# Antibody substitutions at a methylaspartate mutase interface

The starting design was an antibody Fv whose heavy chain (HC) and light chain (LC) were modelled against a largely helical surface of methylaspartate mutase from Marinobacter.

Target: MKKTCSKTVILGVAESDAHVVANKLIEARLEASGYEVVNLGACTPLSEFGQAYENHPESVAILIGTLNGHALQDLSDLLWMKQKFAVNCPVIVGGKLGLSPGKAQRVGQTLLNRGVDALINDIEDVLSYIQQGQYGLAKTG

Starting design: VH: QVQLQQPGSELVRPGASVKLSCKASGYFFKFHLMHWVKQRPGQGLEWIGNIYAYDGYANYNEKFKRKATLTVDTSSNTAYMELSSLTSEDSAVYFCTVLANDYWGQGTSVTVSS VL: DVVMTQTPLSLPVSLGDQASISCRSSQSLLDEGGGIFLHWYLQKPGQSPKLLIYKVSNRASGVPDRFSGSGSGTDFTLKISRVEAEDLGVYFCSQSIDAPYTFGGGTKLEIK

The two are predicted to dock like this:
Amino acid sequence: MKKTCSKTVILGVAESDAHVVANKLIEARLEASGYEVVNLGACTPLSEFGQAYENHPESVAILIGTLNGHALQDLSDLLWMKQKFAVNCPVIVGGKLGLSPGKAQRVGQTLLNRGVDALINDIEDVLSYIQQGQYGLAKTG
Amino acid sequence: QVQLQQPGSELVRPGASVKLSCKASGYFFKFHLMHWVKQRPGQGLEWIGNIYAYDGYANYNEKFKRKATLTVDTSSNTAYMELSSLTSEDSAVYFCTVLANDYWGQGTSVTVSS
Amino acid sequence: DVVMTQTPLSLPVSLGDQASISCRSSQSLLDEGGGIFLHWYLQKPGQSPKLLIYKVSNRASGVPDRFSGSGSGTDFTLKISRVEAEDLGVYFCSQSIDAPYTFGGGTKLEIK
Repeated sequence: MKKTCSKTVILGVAESDAHVVANKLIEARLEASGYEVVNLGACTPLSEFGQAYENHPESVAILIGTLNGHALQDLSDLLWMKQKFAVNCPVIVGGKLGLSPGKAQRVGQTLLNRGVDALINDIEDVLSYIQQGQYGLAKTG
Repeated sequence: QVQLQQPGSELVRPGASVKLSCKASGYFFKFHLMHWVKQRPGQGLEWIGNIYAYDGYANYNEKFKRKATLTVDTSSNTAYMELSSLTSEDSAVYFCTVLANDYWGQGTSVTVSS
Repeated sequence: DVVMTQTPLSLPVSLGDQASISCRSSQSLLDEGGGIFLHWYLQKPGQSPKLLIYKVSNRASGVPDRFSGSGSGTDFTLKISRVEAEDLGVYFCSQSIDAPYTFGGGTKLEIK
């Protein structure tokens, strides 16, 4: 039976972060749900996420993992990246956003202000977001 | 198309409470912060706080911590701000905004009058 | 709290003039990731604020190139190369480096 359609997801781990185990598990779960995954791996700068989107403009999401507590540094230029590469799909960030609970909460709110479209730690909620949320994307300058 | 619908005005008495609404459409309300901003007539802007609809976690400007309570109802895509113990200092326009994406409601003008 | 101080409070101009608005923060707006989280908004009478410039110098979508932002550290400037009637209103700088997020007191750009 020929596949009629696959939707592409771009997946990577933030620039200063070398953690790959969660990245591989997320990739496997996405593939099990029928997505084509462009996995950029660990230590991925925002420019490479943007270039991957240019190469795969059909992508329905960009997923960025961060576990080392440096998300604000790694994602500080997200709005620039989205504008430069004309990113039309949601950018979803998940993982550990800080070294303490209070810092993690503050970082999360700052990232949403800086152009992250959603903060989602549960892969099942990511899948739900992608399946239901492809219309009416919010736009920034 | 993103829209943030706020009632135009509220007239309330000193010492009472008021609950302001902000009904969102055109984006995934659950996964974005809603911010609230106060503007008194002819004056600047003050950030009151924000709330993440996904987990209901609110963060407040200390100045407003005993004044404002932020909540969300994800089933109706509506954010709320309750202002308590109203005084004339609370007479202002109150905006809801998805600040990172530059979407603003039209504002609700609250008038506290005896 | 980060205090944002704007000057001038009122800026009367003739159409076609250059305008310059200053904003100073009480502490650095540079975050650990290297971004500078200083923004400019324009509020026209009877309207909500609209983003004009983000992160010092980046124009928001649809903002004409006669608007430019500059600065570093704690001192920032918004310039309008040739003021048009649609530019009239109140300009606010703001910071988003730390909660509570704070705004400058505003600069009213008006015809003299």

Numbering is sequential along each chain, and residues without an HC or LC label belong to the target. The HC covered the Gln105–Asn113 helix, the Ala118–Ile120 strand and the helix bearing Tyr129, while the LC met Arg114 and the Ser76–Gln83 stretch. All structures and outcomes were computed rather than measured, with each substitution's effect inferred from the predicted interface.

## 1. HC 52, HC 100 and LC 31

The first design put valine in place of HC Tyr52, histidine in place of HC Ala100 and methionine in place of LC Asp31. The originals had contacted Leu112 and Leu119, Asn113, and Arg114, respectively. Predicted affinity fell. No reliable pose emerged, and the lost aromatic packing and salt bridge were both plausible causes.

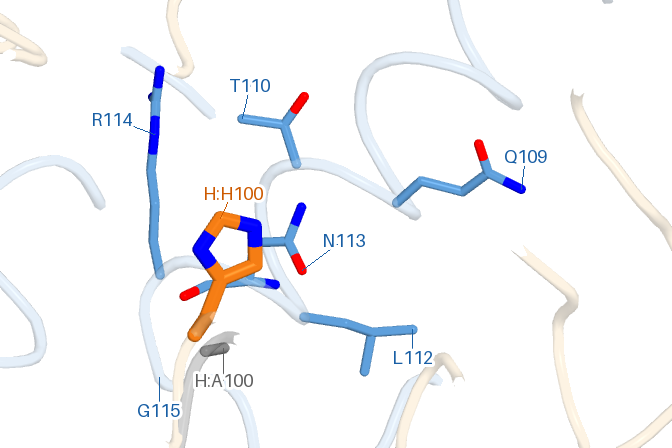
Histidine in place of HC Ala100, overlaid on the earlier pose near Asn113, with the old side chain gray, the new orange and target residues blue. In every panel, a dashed line is a polar contact in that particular model; the description keeps to bonds found in a majority of the models.

## 2. HC 54

Glycine was tried in place of HC Tyr54, a CDR-H2 residue that packed against and hydrogen-bonded to Asp125. This lowered predicted affinity and left the pose uncertain. The position probably needed a side chain able to reach the target.

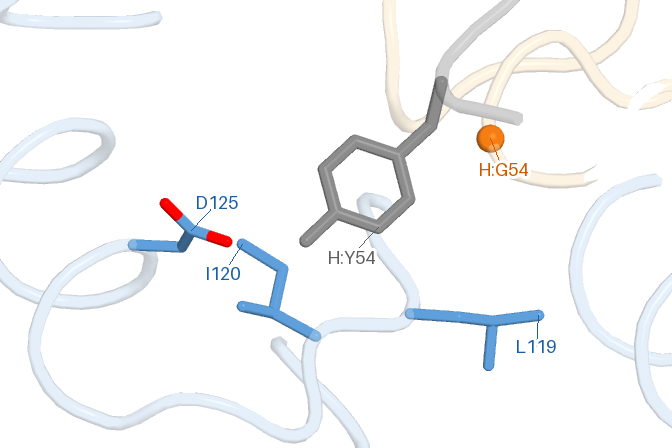
Glycine in place of HC Tyr54, near Ile120 and Asp125.

## 3. HC 31, HC 99 and LC 33

Isoleucine went in place of HC Phe31, tyrosine in place of HC Leu99 and leucine in place of LC Gly33. The phenylalanine had rested on Ala118, Ile120 and Tyr129, Leu99 had grazed Asn113, and the glycine's backbone had bonded to Ser76. Predicted affinity dropped. Without a dependable pose, no single substitution could be blamed.

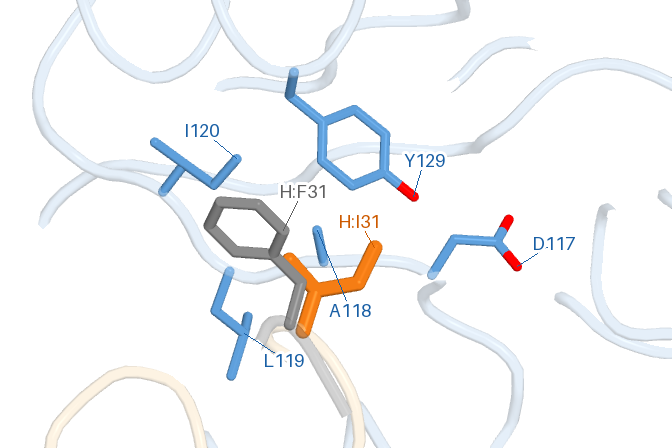
Isoleucine in place of HC Phe31, overlaid on the earlier pose near Ala118, Ile120 and Tyr129.

## 4. HC 31, LC 33 and LC 55

This design had arginine in place of HC Phe31, histidine in place of LC Gly33 and asparagine in place of LC Lys55. The first two originals sat as before, while the lysine bonded to Ser76's backbone and paired with Asp77. Predicted affinity fell, and the placement was unresolved. Charging a hydrophobic contact or removing a salt bridge could each have contributed.

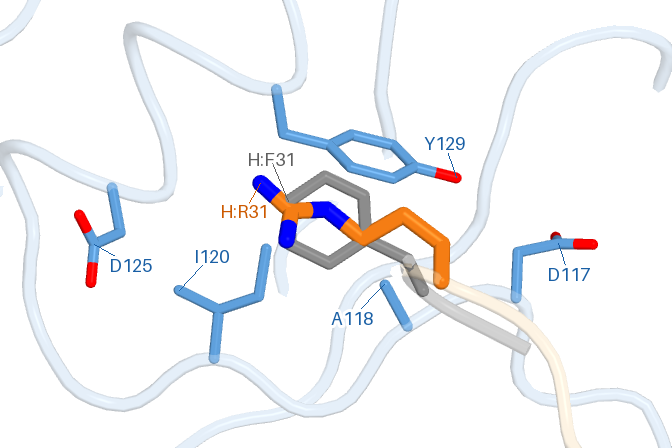
Arginine in place of HC Phe31, near Ile120 and Tyr129.

## 5. HC 28, HC 58 and LC 33

Still on the starting design, lysine went in place of HC Phe28, isoleucine in place of HC Ala58 and arginine in place of LC Gly33. The phenylalanine had touched Tyr129, Gln132 and Gly133, the glycine had bonded to Ser76, and the alanine had no consistent partner.

Predicted affinity rose, making this the current lead. HC Lys28 packed against Tyr129 and Tyr135 and bonded to Gly133's backbone, while HC Ile58 made no regular contact. Salt bridges joined LC Arg33 to Asp77 and LC Glu32 to Arg114, so better charge pairing may have helped.

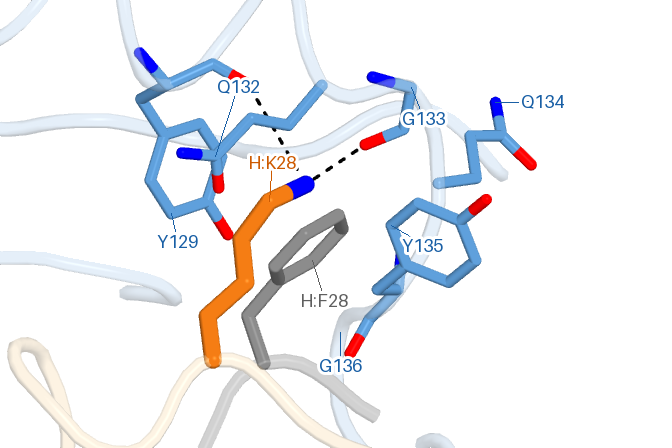
Lysine in place of HC Phe28, near Tyr129, Gly133 and Tyr135.

## 6. HC 100, HC 101 and LC 54

The substitutions were glycine in place of HC Ala100, aspartate in place of HC Asn101 and valine in place of framework residue LC Tyr54. The originals had brushed Asn113, packed against Leu137 and rested on Thr140, respectively. Predicted affinity declined. The aspartate kept Leu137, but the glycine only skimmed Lys139 and Thr140, and the valine only Thr140, suggesting looser packing.

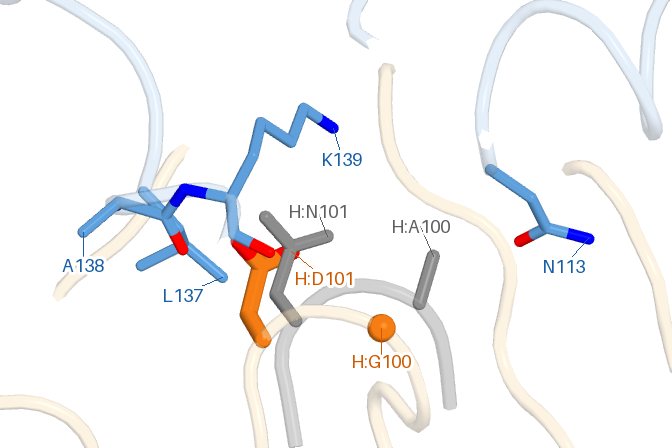
Aspartate in place of HC Asn101 and glycine in place of HC Ala100, near Asn113, Leu137 and Lys139.

## 7. HC 54, HC 59 and HC 101

Histidine was put in place of HC Tyr54, glycine in place of HC Asn59 and tryptophan in place of HC Asn101. The tyrosine had engaged Ile120, Asp125 and the Asn121–Asp122 backbone, while the asparagines lay near Gln109 and Leu137, respectively. Predicted affinity fell sharply, with no credible pose. Lost hydrogen bonds or crowding by tryptophan were possible explanations.

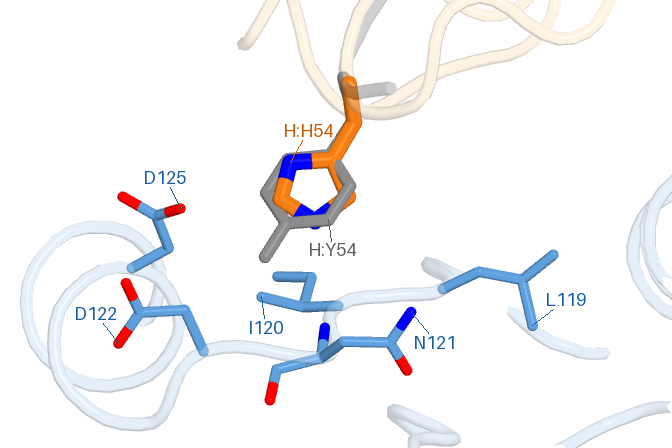
Histidine in place of HC Tyr54, near Ile120, Asn121, Asp122 and Asp125.

## 8. HC 31 and HC 50

Asparagine in place of HC Phe31, which covered Ala118, Ile120 and Tyr129, accompanied leucine in place of HC Asn50, which bonded to Gln109. A large fall in predicted affinity followed. The pose was unreliable, but each substitution plausibly mismatched its surroundings, one putting an amide on a hydrophobic patch and the other removing a polar partner.

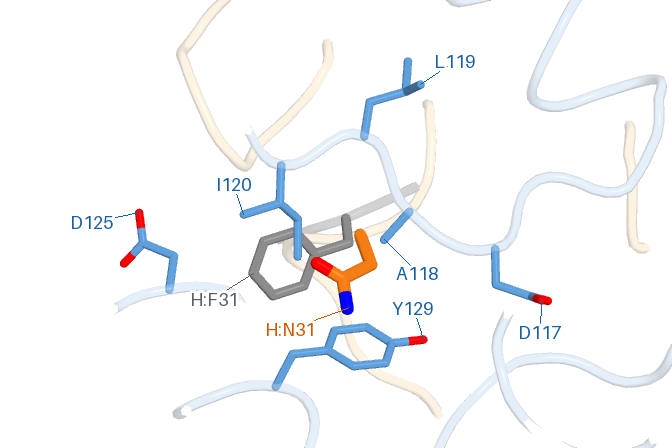
Asparagine in place of HC Phe31, overlaid on the earlier pose near Ala118, Ile120 and Tyr129.

## 9. LC 37

Tryptophan was tested in place of LC Phe37, a CDR-L1 residue that only grazed Arg114. Predicted affinity rose, and this became the current lead. The larger ring packed against both Leu79 and Arg114, probably filling space that phenylalanine left open. LC Tyr54 also gained contacts with Leu79 and Gln83.

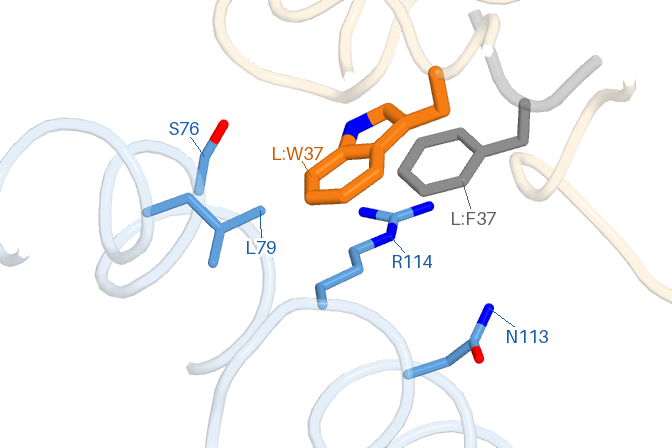
Tryptophan in place of LC Phe37, near Leu79 and Arg114.

## 10. LC 32

Valine went in place of LC Glu32, which touched Leu72 and Gln73 and paired with Arg114. Predicted affinity held level, and the glutamate was retained. Valine kept only a faint Gln73 contact. Either the salt bridge mattered little or new HC bonds to the Gly136–Leu137 backbone compensated.

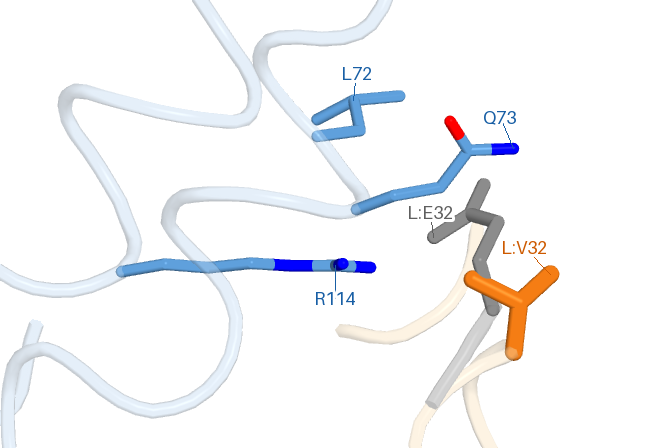
Valine in place of LC Glu32, near Leu72, Gln73 and Arg114.

## 11. HC 57

Phenylalanine in place of HC Tyr57 removed the hydroxyl from a ring lying against Gln105 and Gln109. With a rise in predicted affinity, this became the current lead. The residue kept both partners, added Arg106 and bonded to Gln109 through its backbone. The less polar ring may have settled better along the helix.

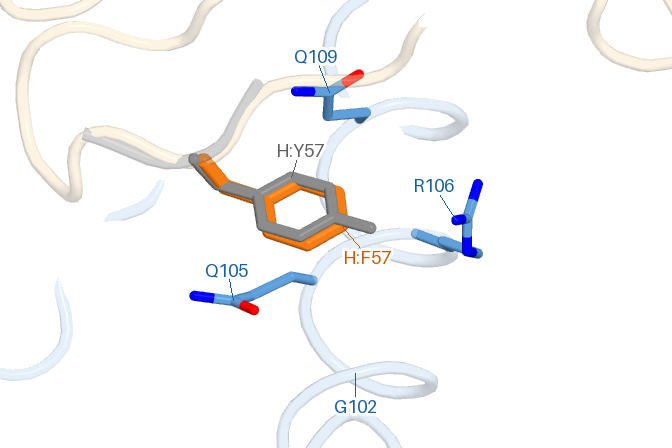
Phenylalanine in place of HC Tyr57, near Gln105, Arg106 and Gln109.

## 12. HC 31, HC 54 and LC 60

This design combined tyrosine in place of HC Phe31, lysine in place of HC Tyr54 and leucine in place of LC Ala60. The phenylalanine had covered Ala118, Ile120 and Tyr129, Tyr54 had engaged Ile120 and Asp125, and the alanine lacked a stable contact.

Predicted affinity rose, and all three were carried forward. HC Tyr31 preserved the aromatic packing, while LC Leu60 merely brushed Thr140. HC Lys54 bonded to Leu119's backbone as HC Tyr52 lost that bond, suggesting that a long hydrogen-bond donor could serve here. Individual contributions remained unknown.

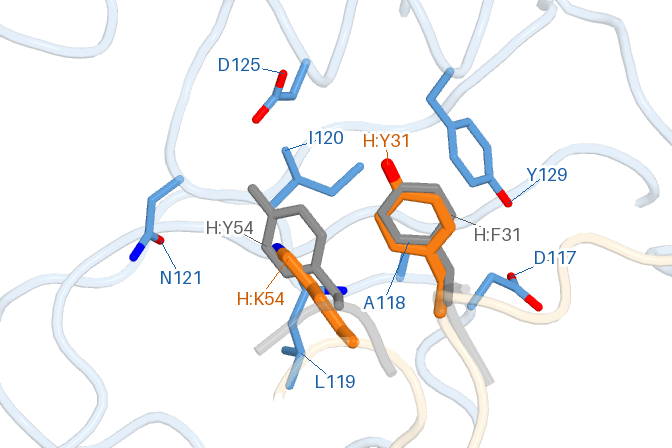
Tyrosine in place of HC Phe31 and lysine in place of HC Tyr54, near Leu119, Ile120 and Tyr129.

## 13. LC 33 and LC 96

Tyrosine went in place of LC Arg33, and alanine in place of LC Ser96. The arginine had by then paired with Glu15 and contacted Gln73 and Ser76, whereas the serine had no lasting partner. The pair raised predicted affinity and gave the current lead. LC Tyr33 packed against Leu72 and Gln73, LC Ala96 grazed Arg114, and LC Tyr54 reached Trp80. Packing may have outweighed the lost salt bridge.

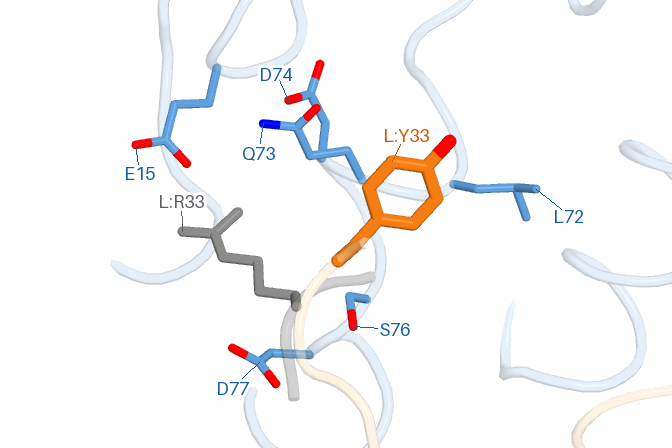
Tyrosine in place of LC Arg33, near Glu15, Leu72 and Gln73.

## 14. HC 28 and LC 33

Methionine in place of HC Lys28, which contacted Tyr129, joined threonine in place of LC Tyr33, which rested on Leu72 and Gln73. Predicted affinity was essentially unchanged, so neither was kept. Methionine touched Tyr129 and Gln132, and threonine touched Leu72, Gln73 and Ser76. Both positions appeared tolerant while packing persisted.

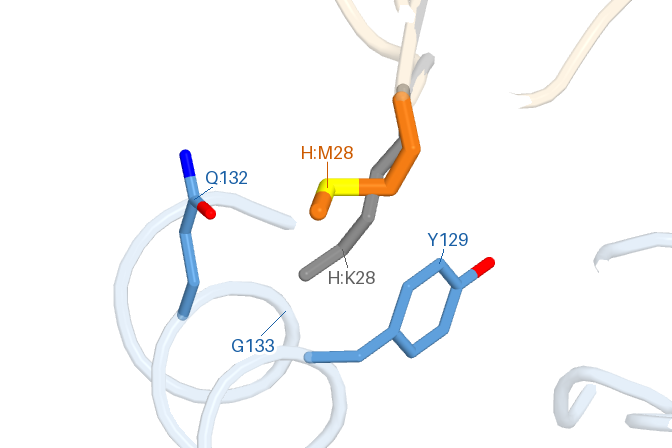
Methionine in place of HC Lys28, near Tyr129 and Gln132.

## 15. LC 58 and LC 60

Threonine went in place of both LC Asn58 and LC Leu60, CDR-L2 residues that skimmed Trp80 and Gln83, respectively. Predicted affinity stayed about the same, and the current lead stood. Both threonines only grazed Gln83, consistent with peripheral roles.

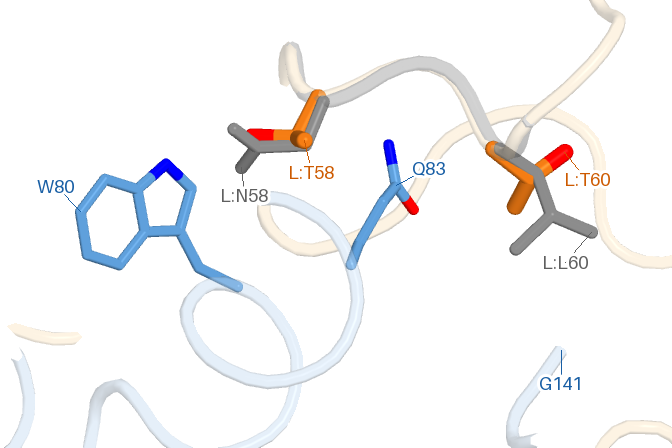
Threonine in place of LC Asn58 and LC Leu60, near Trp80 and Gln83.

## 16. LC 97

Leucine was tried in place of LC Ile97, whose backbone bonded to Arg114. Predicted affinity hardly moved, and the isoleucine stayed. Leucine retained only marginal contact with Arg114, suggesting that the bond contributed little.

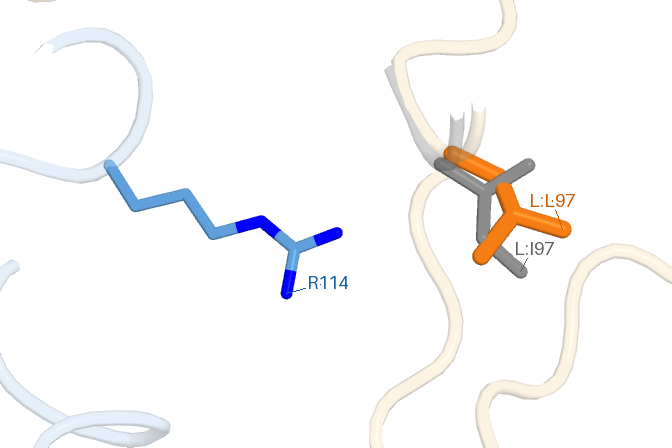
Leucine in place of LC Ile97, beside Arg114.

## The best design and the target's preferences

Design 13 was the best overall, with a confidently modelled interface and predicted affinity far above the start. It carried HC Lys28, Tyr31, Lys54, Phe57 and Ile58, and LC Tyr33, Trp37, Leu60 and Ala96.

Final design: VH: QVQLQQPGSELVRPGASVKLSCKASGYKFKYHLMHWVKQRPGQGLEWIGNIYAKDGFINYNEKFKRKATLTVDTSSNTAYMELSSLTSEDSAVYFCTVLANDYWGQGTSVTVSS VL: DVVMTQTPLSLPVSLGDQASISCRSSQSLLDEYGGIWLHWYLQKPGQSPKLLIYKVSNRLSGVPDRFSGSGSGTDFTLKISRVEAEDLGVYFCSQAIDAPYTFGGGTKLEIK

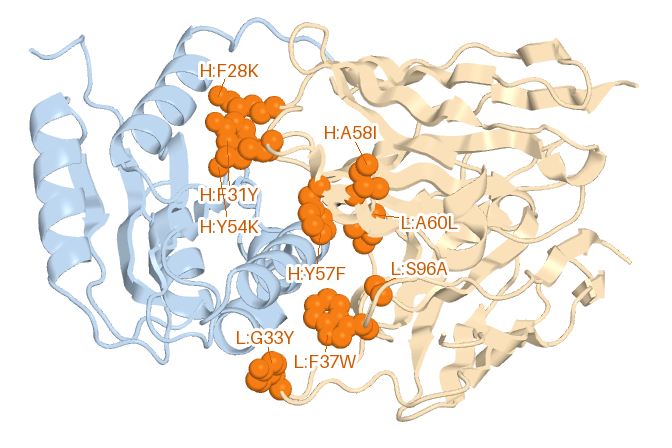
The final complex, with the target pale blue, the binder pale orange and side chains differing from the start as orange spheres.

The predictions favored aromatic packing, most clearly tryptophan at LC 37 against Arg114 and phenylalanine at HC 57 against Gln105, each supported by a single substitution. Combined substitutions also pointed to phenylalanine or tyrosine at HC 31, over Ala118, Ile120 and Tyr129. HC 54 suited a long hydrogen-bond donor, while HC 28 and LC 33 accepted varied side chains.

Every lead retained HC Tyr52, LC Tyr54, LC Asp31 and LC Lys55, the last two pairing with Arg114 and Asp77 in the final model. HC His35 and LC Tyr101 supplied hydrogen bonds to Asn113 but were never varied. The predictions argued against glycine at HC 54 and, less directly, against non-aromatic residues at HC 31, shrinking HC Tyr52 or LC Tyr54, and removing the charges at LC 31 and LC 55.